# Tuning a helical minibinder against a polyketide cyclase family protein

The target was an Actinomycetes protein of the polyketide cyclase / dehydrase and lipid transport family: MAHVDVSQEIGANQEDTWKVFSDLNSFEKWLTIHDKWYGEPPTDLTVGSTFTEQATIMGMSNKIDWVVEEFNAPSNMKISGKGLAGAQITFDLSVDPVSDTTSTASIVADFTGQMVVGAIGAAIERASDKECKASLEKLNELVS

The starting design was a 78-residue minibinder: NKIKKIKEKAIYLFETIAFQIATLNFIKDEEKELEKVKKKDKTNKKEFKRFERILERDYDEVKKELSESIKELARLLQ

Predicted complex (target, then binder):
């Protein structure tokens, strides 16, 4: 399996950071793995909402059908989906308050499946850690 | 049916092979990046050497897995 847990201080408060972090249409501006949505992504998210993404990791494109598993505005959204070769993927996007002008954004990602083991699992973990860190830097630039 | 099962296995193997190739390319990119960092930072020699060994081992492992996946696909399509 592969596990990523990254955080970064954001120069916007929790509410302002959350509005961008949870806006699927914003992903093209900050989420480095995001290529496109298939169709129009929903704007009012709840548990059970679905949307389909093309995302790239290690130069490899994946079509992922996401389902919202948790939605606790303005704190976190957890989504789950399946990638290529039976990979199971979860992302938990969260925002913690820090001050009236700052917050902490976090991404926790888990990858499991038959092929997500050994050297491939380790590479997915390193690649995803790098992408998530770069994405949070872009998120900070976008909202600060 | 039998044809549907063969098709499903082939798709899975193609996707697995695609990931294996992507992983090999990513590890090569990591090796290139590590060589650049080594030229700029002379103080972390032990950590760079450890990471080099990890990348070499992982590359060889994935290369072996790729070879086996290709053989499996060939057998399936005979």
């Amino acid at each position: 399996m592969a596990h990523v847990d990254v955080s970064q201080e954001i120069g916007a408060n929790q509410e302002d950071t959350w509005k961008v972090f949870s806006d699927l249409n914003s992903f093209e501006k900050w989420l480095t793995i995001h290529d496109k949505w298939y169709g129009e992504p929903p704007t009012d998210l709840t548990v059970g909402s679905t949307f389909t993404e093309q995302a790239t990791i290690m130069g490899m494109s994946n079509k992922i059908d996401w389902v919202v598993e948790e939605f606790n505005a303005p704190s976190n959204m957890k989504i789950s989906g399946k990638g290529l070769a039976g990979a199971q993927i979860t992302f938990d996007l969260s925002v913690d308050p820090v001050s009236d002008t700052t917050s902490t954004a976090s991404i926790v990602a888990d990858f499991t499946g038959q092929m997500v083991v050994g050297a491939i699992g380790a590479a997915i973990e390193r690649a995803s850690d790098k992408e998530c860190k770069a994405s949070l830097e872009k998120l900070n630039e976008l909202v600060s | 049916n039998k044809i549907k099962k063969i098709k499903e296995k082939a798709i899975y193997l193609f996707e697995t092979i695609a990931f294996q190739i992507a992983t090999l390319n990513f590890i090569k990119d990591e090796e290139k990046e590590l060589e650049k960092v080594k030229k700029k930072d002379k103080t972390n020699k032990k950590e760079f050497k450890r990471f080099e060994r990890i990348l070499e081992r992982d590359y060889d492992e994935v290369k072996k897995e790729l070879s086996e996946s290709i053989k499996e696909l060939a057998r399936l399509l005979q």

The site was largely hydrophobic. A target helix contributed A119, I120, A123, I124 and A127, along with the positively charged R126 and K130. Beside it lay M60 and L84 on strands, and M58, A85, Q114 and M115 in loops.

The binder's first helix ran across this surface, with Y12 and E15 near the target's A85, F19 among the methionines, F26 against the target helix and E30 paired with R126. Its second helix brought F51 to R126, and D58, E61 and V62 to A119.

All structures and effects described here came from a structural model, so they are plausible predictions that no experiment has checked. Each mutant was built on the best design so far, called the baseline, and compared with it. Mutations always refer to the binder.

## Along the target helix

Q20->L with E61->Y was a probable wash against the target. Q20 had only grazed the target's I120, and leucine settled against it. E61 had rested on the target's A119 and hydrogen bonded to its backbone, whereas tyrosine gave up that bond and lay across both A119 and I120.

Nearby, the binder's T16 reached M115, F19 traded L84 for I120 and I124, and T23 left I120. The new hydrophobic packing may have offset the losses, though the two mutations could not be judged separately. Neither was kept.

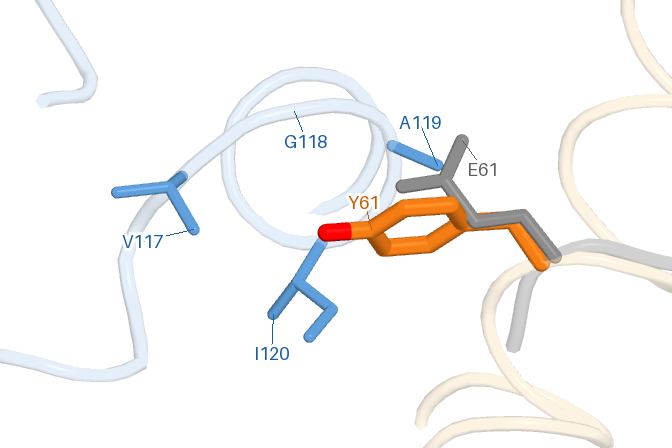
E61->Y beside the target's G118, A119 and I120, with the old side chain in gray, the new one in orange and target residues in blue. The close-ups each come from a single predicted structure, whose polar contacts are dashed; only those that persist from model to model count as bonds in the text.

The pair F26->M and E65->R seemed, in the model, to hurt binding badly. F26 had spread its ring over the target's M58, A123, R126 and A127, while E65 only brushed I120. The mutant had no reliable placement on the target, so there were no new contacts to read. A flexible methionine might cover that patch less well than a flat ring, but the charge reversal at 65 could equally have been responsible.

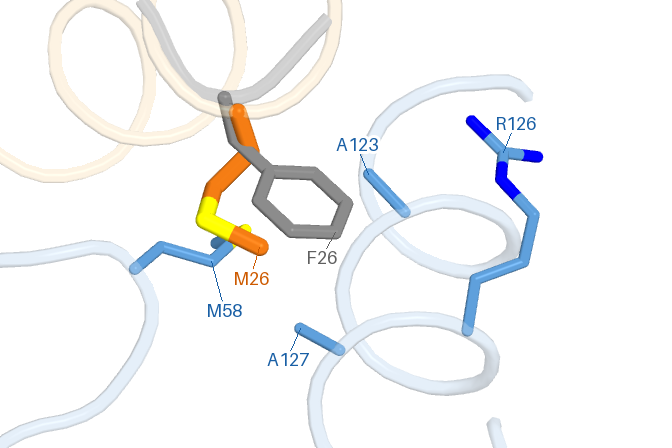
F26->M overlaid on the baseline's pose, with the target's M58, A123, R126 and A127.

For A18->M with D58->V, the predicted verdict was strongly unfavorable. Methionine touched the target's M60 as alanine had, and valine touched A119 as aspartate had, so neither found a new partner. The binder's E30 gained a salt bridge to K130, but E61 lost its hydrogen bond to the A119 backbone. That loss suggested a disturbance where the second helix met the target, although it could not be pinned on either mutation.

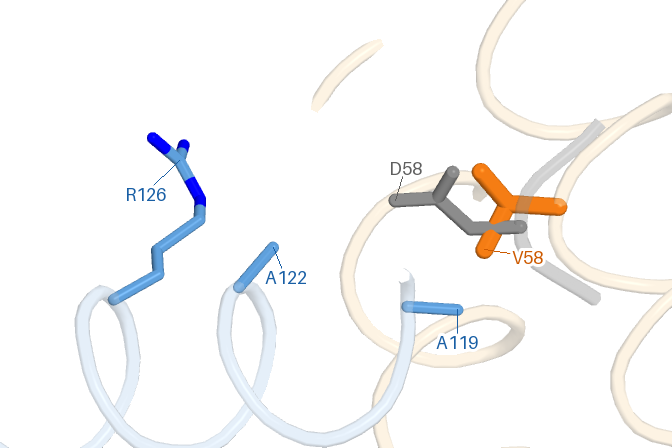
D58->V near the target's A119, A122 and R126.

Introducing D58->I alone brought a large decline in predicted binding. Isoleucine still packed against the target's A119, and again E30 picked up K130 while E61 lost its backbone bond. The binder's Y12 also lost its hydrogen bond to Q114, and T23 came away from I120.

Valine and isoleucine both branch close to the backbone and carry no charge. Either feature might have unsettled a position that lay near the target's positive R126.

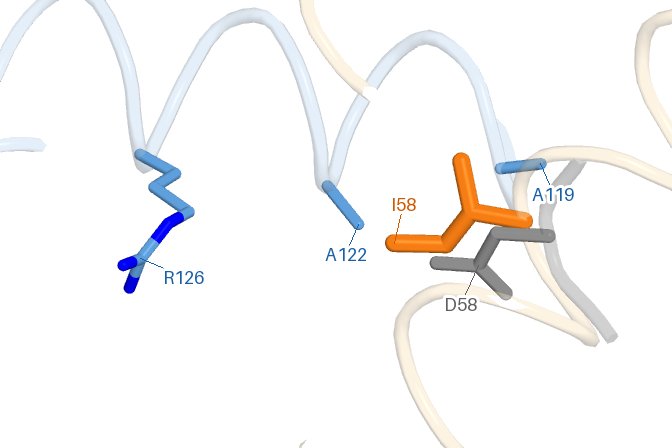
D58->I with the target's A119, A122 and R126.

After R57->S, modelled binding remained comparable. Neither the long, charged arginine nor the small serine made a lasting contact with the target, which probably explained the indifference. The starting design stayed the baseline.

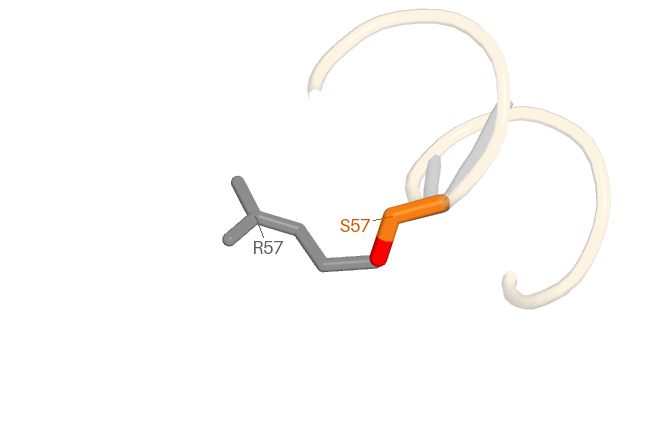
R57->S, with no target residue close enough to be drawn.

E61->D was a probable impairment, and a severe one. Aspartate kept the negative charge but was shorter by a methylene group, and the model could no longer place the binder with confidence. Glutamate's length may have been what let it both lie on the target's A119 and reach its backbone. Charge alone was evidently not enough.

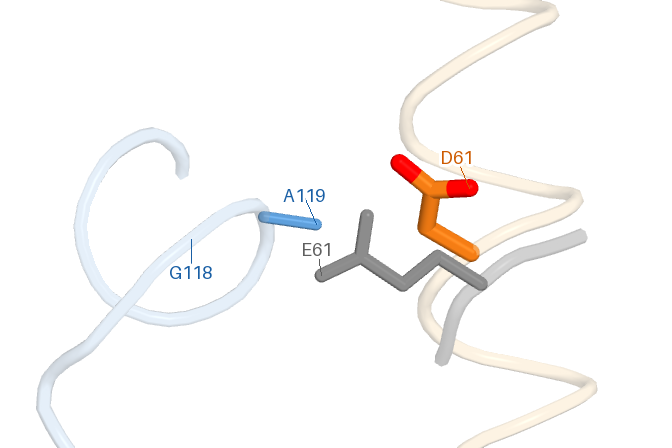
E61->D next to the target's G118 and A119.

## The A85 loop and the rim around A119

Together, E15->R and E30->Q appeared to do serious harm to predicted binding. E15 had packed on the target's L84 and A85 and hydrogen bonded to the A85 backbone, but arginine retained only the L84 contact. Glutamine at 30 still lay against R126, with a neutral hydrogen bond in place of the salt bridge.

The binder's Y12 also lost its bond to Q114, while T16 gained contact with M115. Polar anchors had been weakened at both ends of the first helix's footprint, and either change could have driven the result.

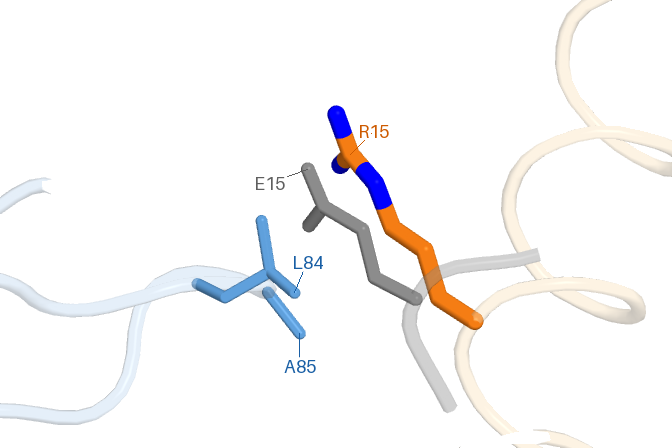
E15->R beside the target's L84 and A85.

The computed verdict on E65->D was strongly unfavorable. The mutant found no dependable pose, even though E65 had made only glancing contact with the target's I120. The contacts did not explain so large an effect. Aspartate is a poorer helix former than glutamate, which may have contributed. Sensitivity here was also a further reason not to blame the earlier F26->M and E65->R result on position 26 alone.

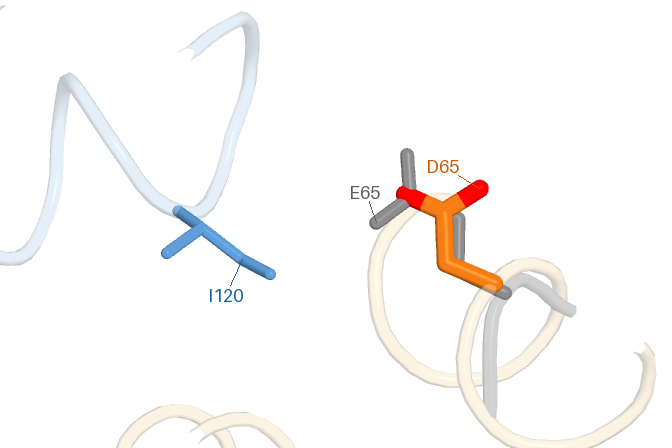
E65->D overlaid on the baseline's pose, near the target's I120.

With E61->H came a steep drop in expected binding, and again no convincing docked arrangement. Histidine can form hydrogen bonds, but its compact ring may not have reproduced glutamate's reach to the target's A119. The longer tyrosine had been tolerated without the backbone bond, albeit alongside Q20->L. One reading that fitted all three replacements was that position 61 needed enough length to lie across this part of the target.

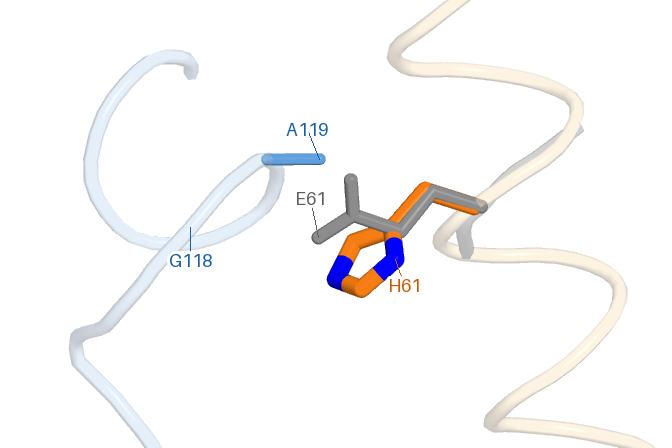
E61->H overlaid on the baseline's pose, with the target's G118 and A119.

Predicted binding deteriorated sharply after Y12->T. Tyrosine had set its ring against the target's A85 and hydrogen bonded to Q114. Threonine also has a hydroxyl, but on a much shorter side chain, and it held no stable contact with the target. The binder's F19 meanwhile shifted from L84 to I124. The likely lesson was that a polar group helped here only if the side chain could carry it across the gap.

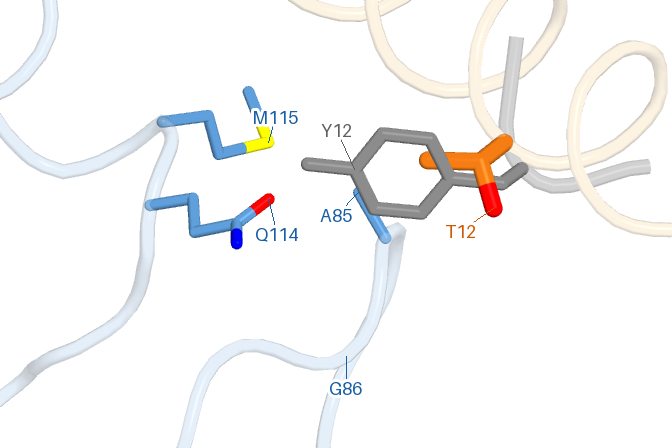
Y12->T with the target's A85, G86, Q114 and M115.

## Around R126

F51->M was probably a wash for binding. Phenylalanine had leaned on the target's R126, and methionine did not keep that contact, while the binder's F19 picked up I124. Aromatic rings often pair well with arginine, but this pairing appeared dispensable. The mutation was not carried forward.

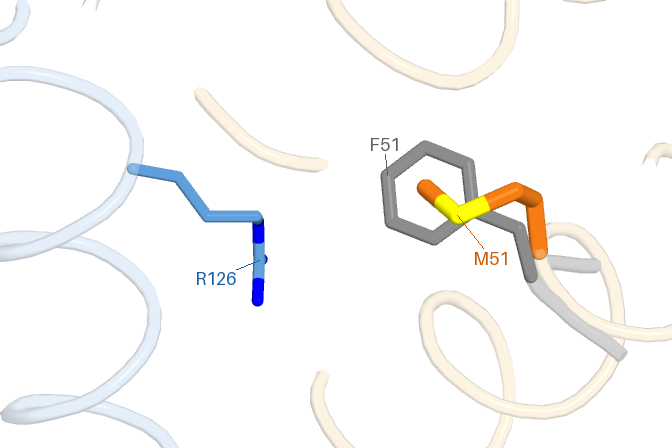
F51->M near the target's R126.

E30->R seemed to damage modelled binding heavily, leaving the binder without a well-defined position on the target. Glutamate had packed against the target's R126 and formed a salt bridge with it. Arginine would put a positive charge next to both R126 and K130, so repulsion in place of attraction was the natural inference.

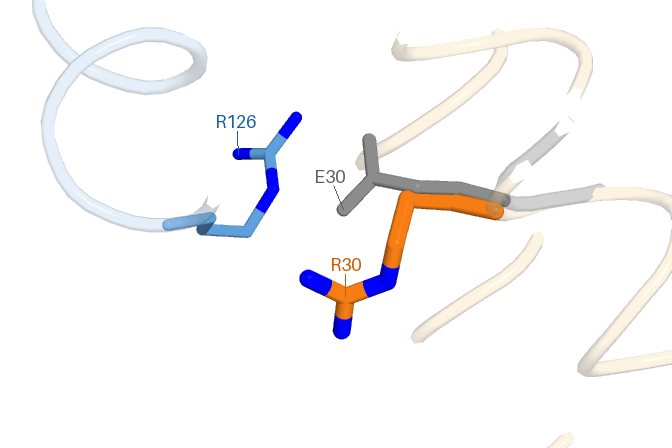
E30->R overlaid on the baseline's pose, beside the target's R126.

Looking at E30->P with F51->Q, the prediction was deeply unfavorable. Both original residues had touched the target's R126, and neither replacement engaged the target. A new salt bridge from the binder's E35 to K130 did not make up the difference.

Proline removed the charge and could also have distorted the helix. Since F51->M had been tolerated, position 30 was the likelier cause, though glutamine at 51 was never tried alone. Every mutant that removed the acid at 30 had fared much worse.

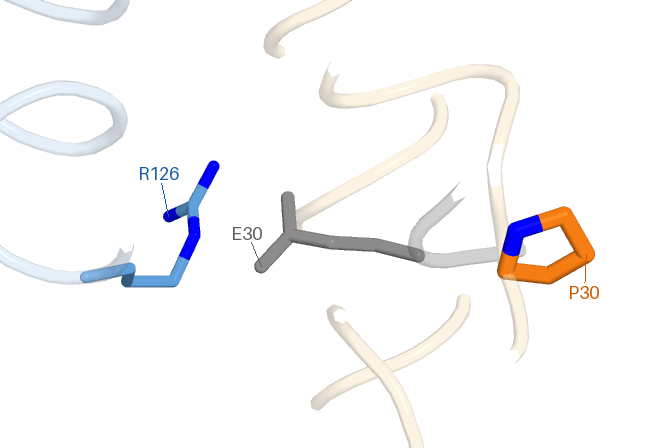
E30->P near the target's R126.

## The methionine patch and the K130 edge

Introducing F19->N produced a large fall in computed binding. F19 had sat in the middle of the interface among the target's M58, M60, L84 and M115, and with asparagine the model settled on no trustworthy pose. A small amide would cover less of that greasy surface and shed its water with few hydrogen bonding partners in return, which probably accounted for the loss.

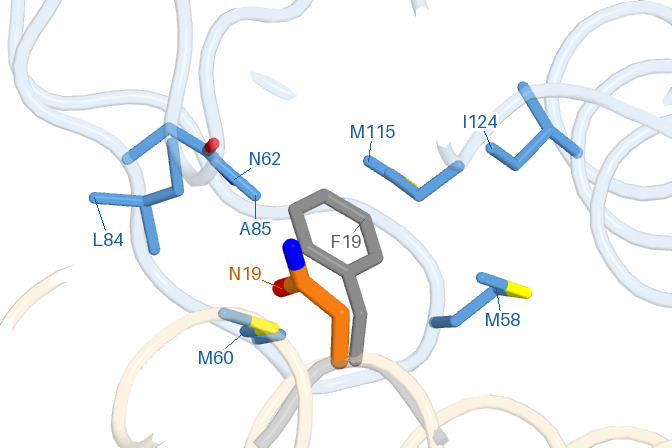
F19->N overlaid on the baseline's pose, among the target's M58, M60, L84, A85, M115 and I124.

Predicted binding improved after E33->D and E68->A. E33 had made no persistent target contact, whereas aspartate formed a salt bridge with the target's K130. Position 68 stayed clear of the target as either glutamate or alanine.

The shorter acid may have held its charge in a better place for the lysine. That was the visible explanation, but an indirect contribution from alanine, which suits helices well, could not be excluded. Both mutations went into a new baseline.

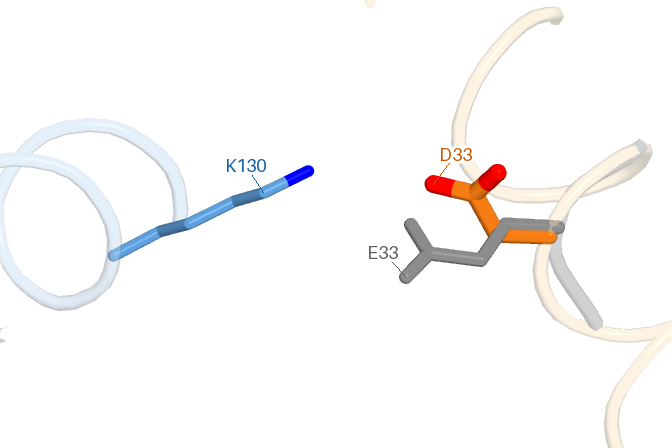
E33->D with the target's K130.

On that baseline, F26->Y was a likely wash. Tyrosine kept the packing against the target's M58 and A127 but not against A123 and R126, and its hydroxyl gained no hydrogen bond. Keeping an aromatic ring over part of the patch may have been sufficient. The baseline retained phenylalanine.

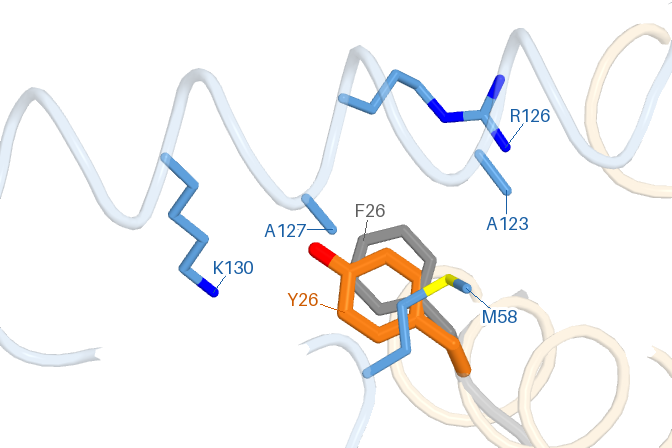
F26->Y with the target's M58, A123, R126, A127 and K130.

F19->L seemed to help binding in the model. In the current baseline, F19 touched the target's M60, L84, A85 and M115. Leucine kept M60, released the others and packed against I120. A salt bridge that the binder's D58 made with R126 in that baseline also disappeared.

A simple tally of contacts would not have anticipated the gain. Leucine may have fitted between M60 and I120 more comfortably than the rigid ring, while keeping the hydrophobic character that asparagine lacked. The mutation was kept.

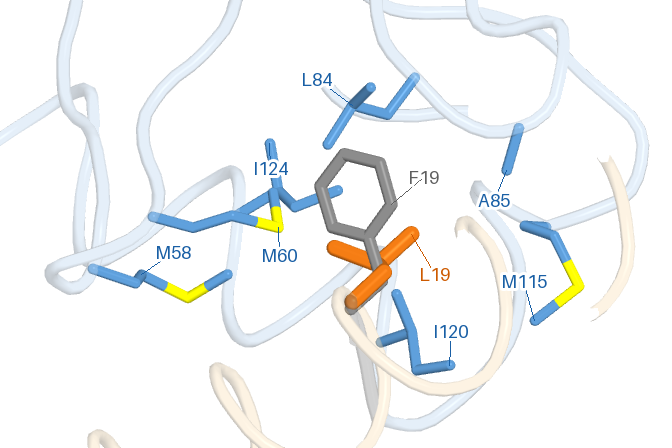
F19->L among the target's M58, M60, L84, A85, M115, I120 and I124.

## The interface as a whole

The best design overall carried F19->L, E33->D and E68->A. It was predicted to bind far better than the starting design, with a confidently modelled interface.

Its sequence was: NKIKKIKEKAIYLFETIALQIATLNFIKDEEKDLEKVKKKDKTNKKEFKRFERILERDYDEVKKELSASIKELARLLQ

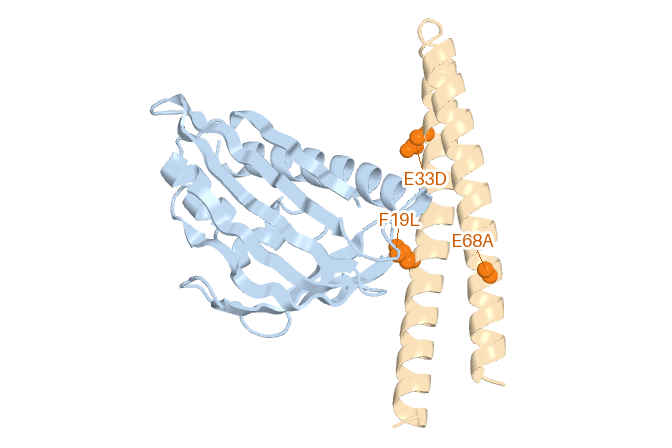
The final complex, with the target in pale blue, the binder in pale orange and the side chains that differ from the start as orange spheres.

The predictions favored a hydrophobic center on the binder's first helix. Position 19 did best as leucine against the target's M60 and I120, flanked by A22 and T23, with T16 and Q20 on M115. Position 26 accepted either phenylalanine or tyrosine over M58 and A127.

Around that center, they favored well-placed polar anchors. At one end, Y12 reached the target's Q114 and E15 bonded to the A85 backbone. At the other, E30 met R126 and D33 met K130, although D33 was tested only with A68. On the second helix, the model favored keeping D58 and the long E61 against A119, along with E65, while positions 51 and 57 each tolerated a change.

The things to avoid, according to the predictions, were a small polar residue at 19, a short side chain at 12, loss or reversal of the negative charge at 30, a branched hydrophobe at 58, aspartate or histidine at 61, and aspartate at 65.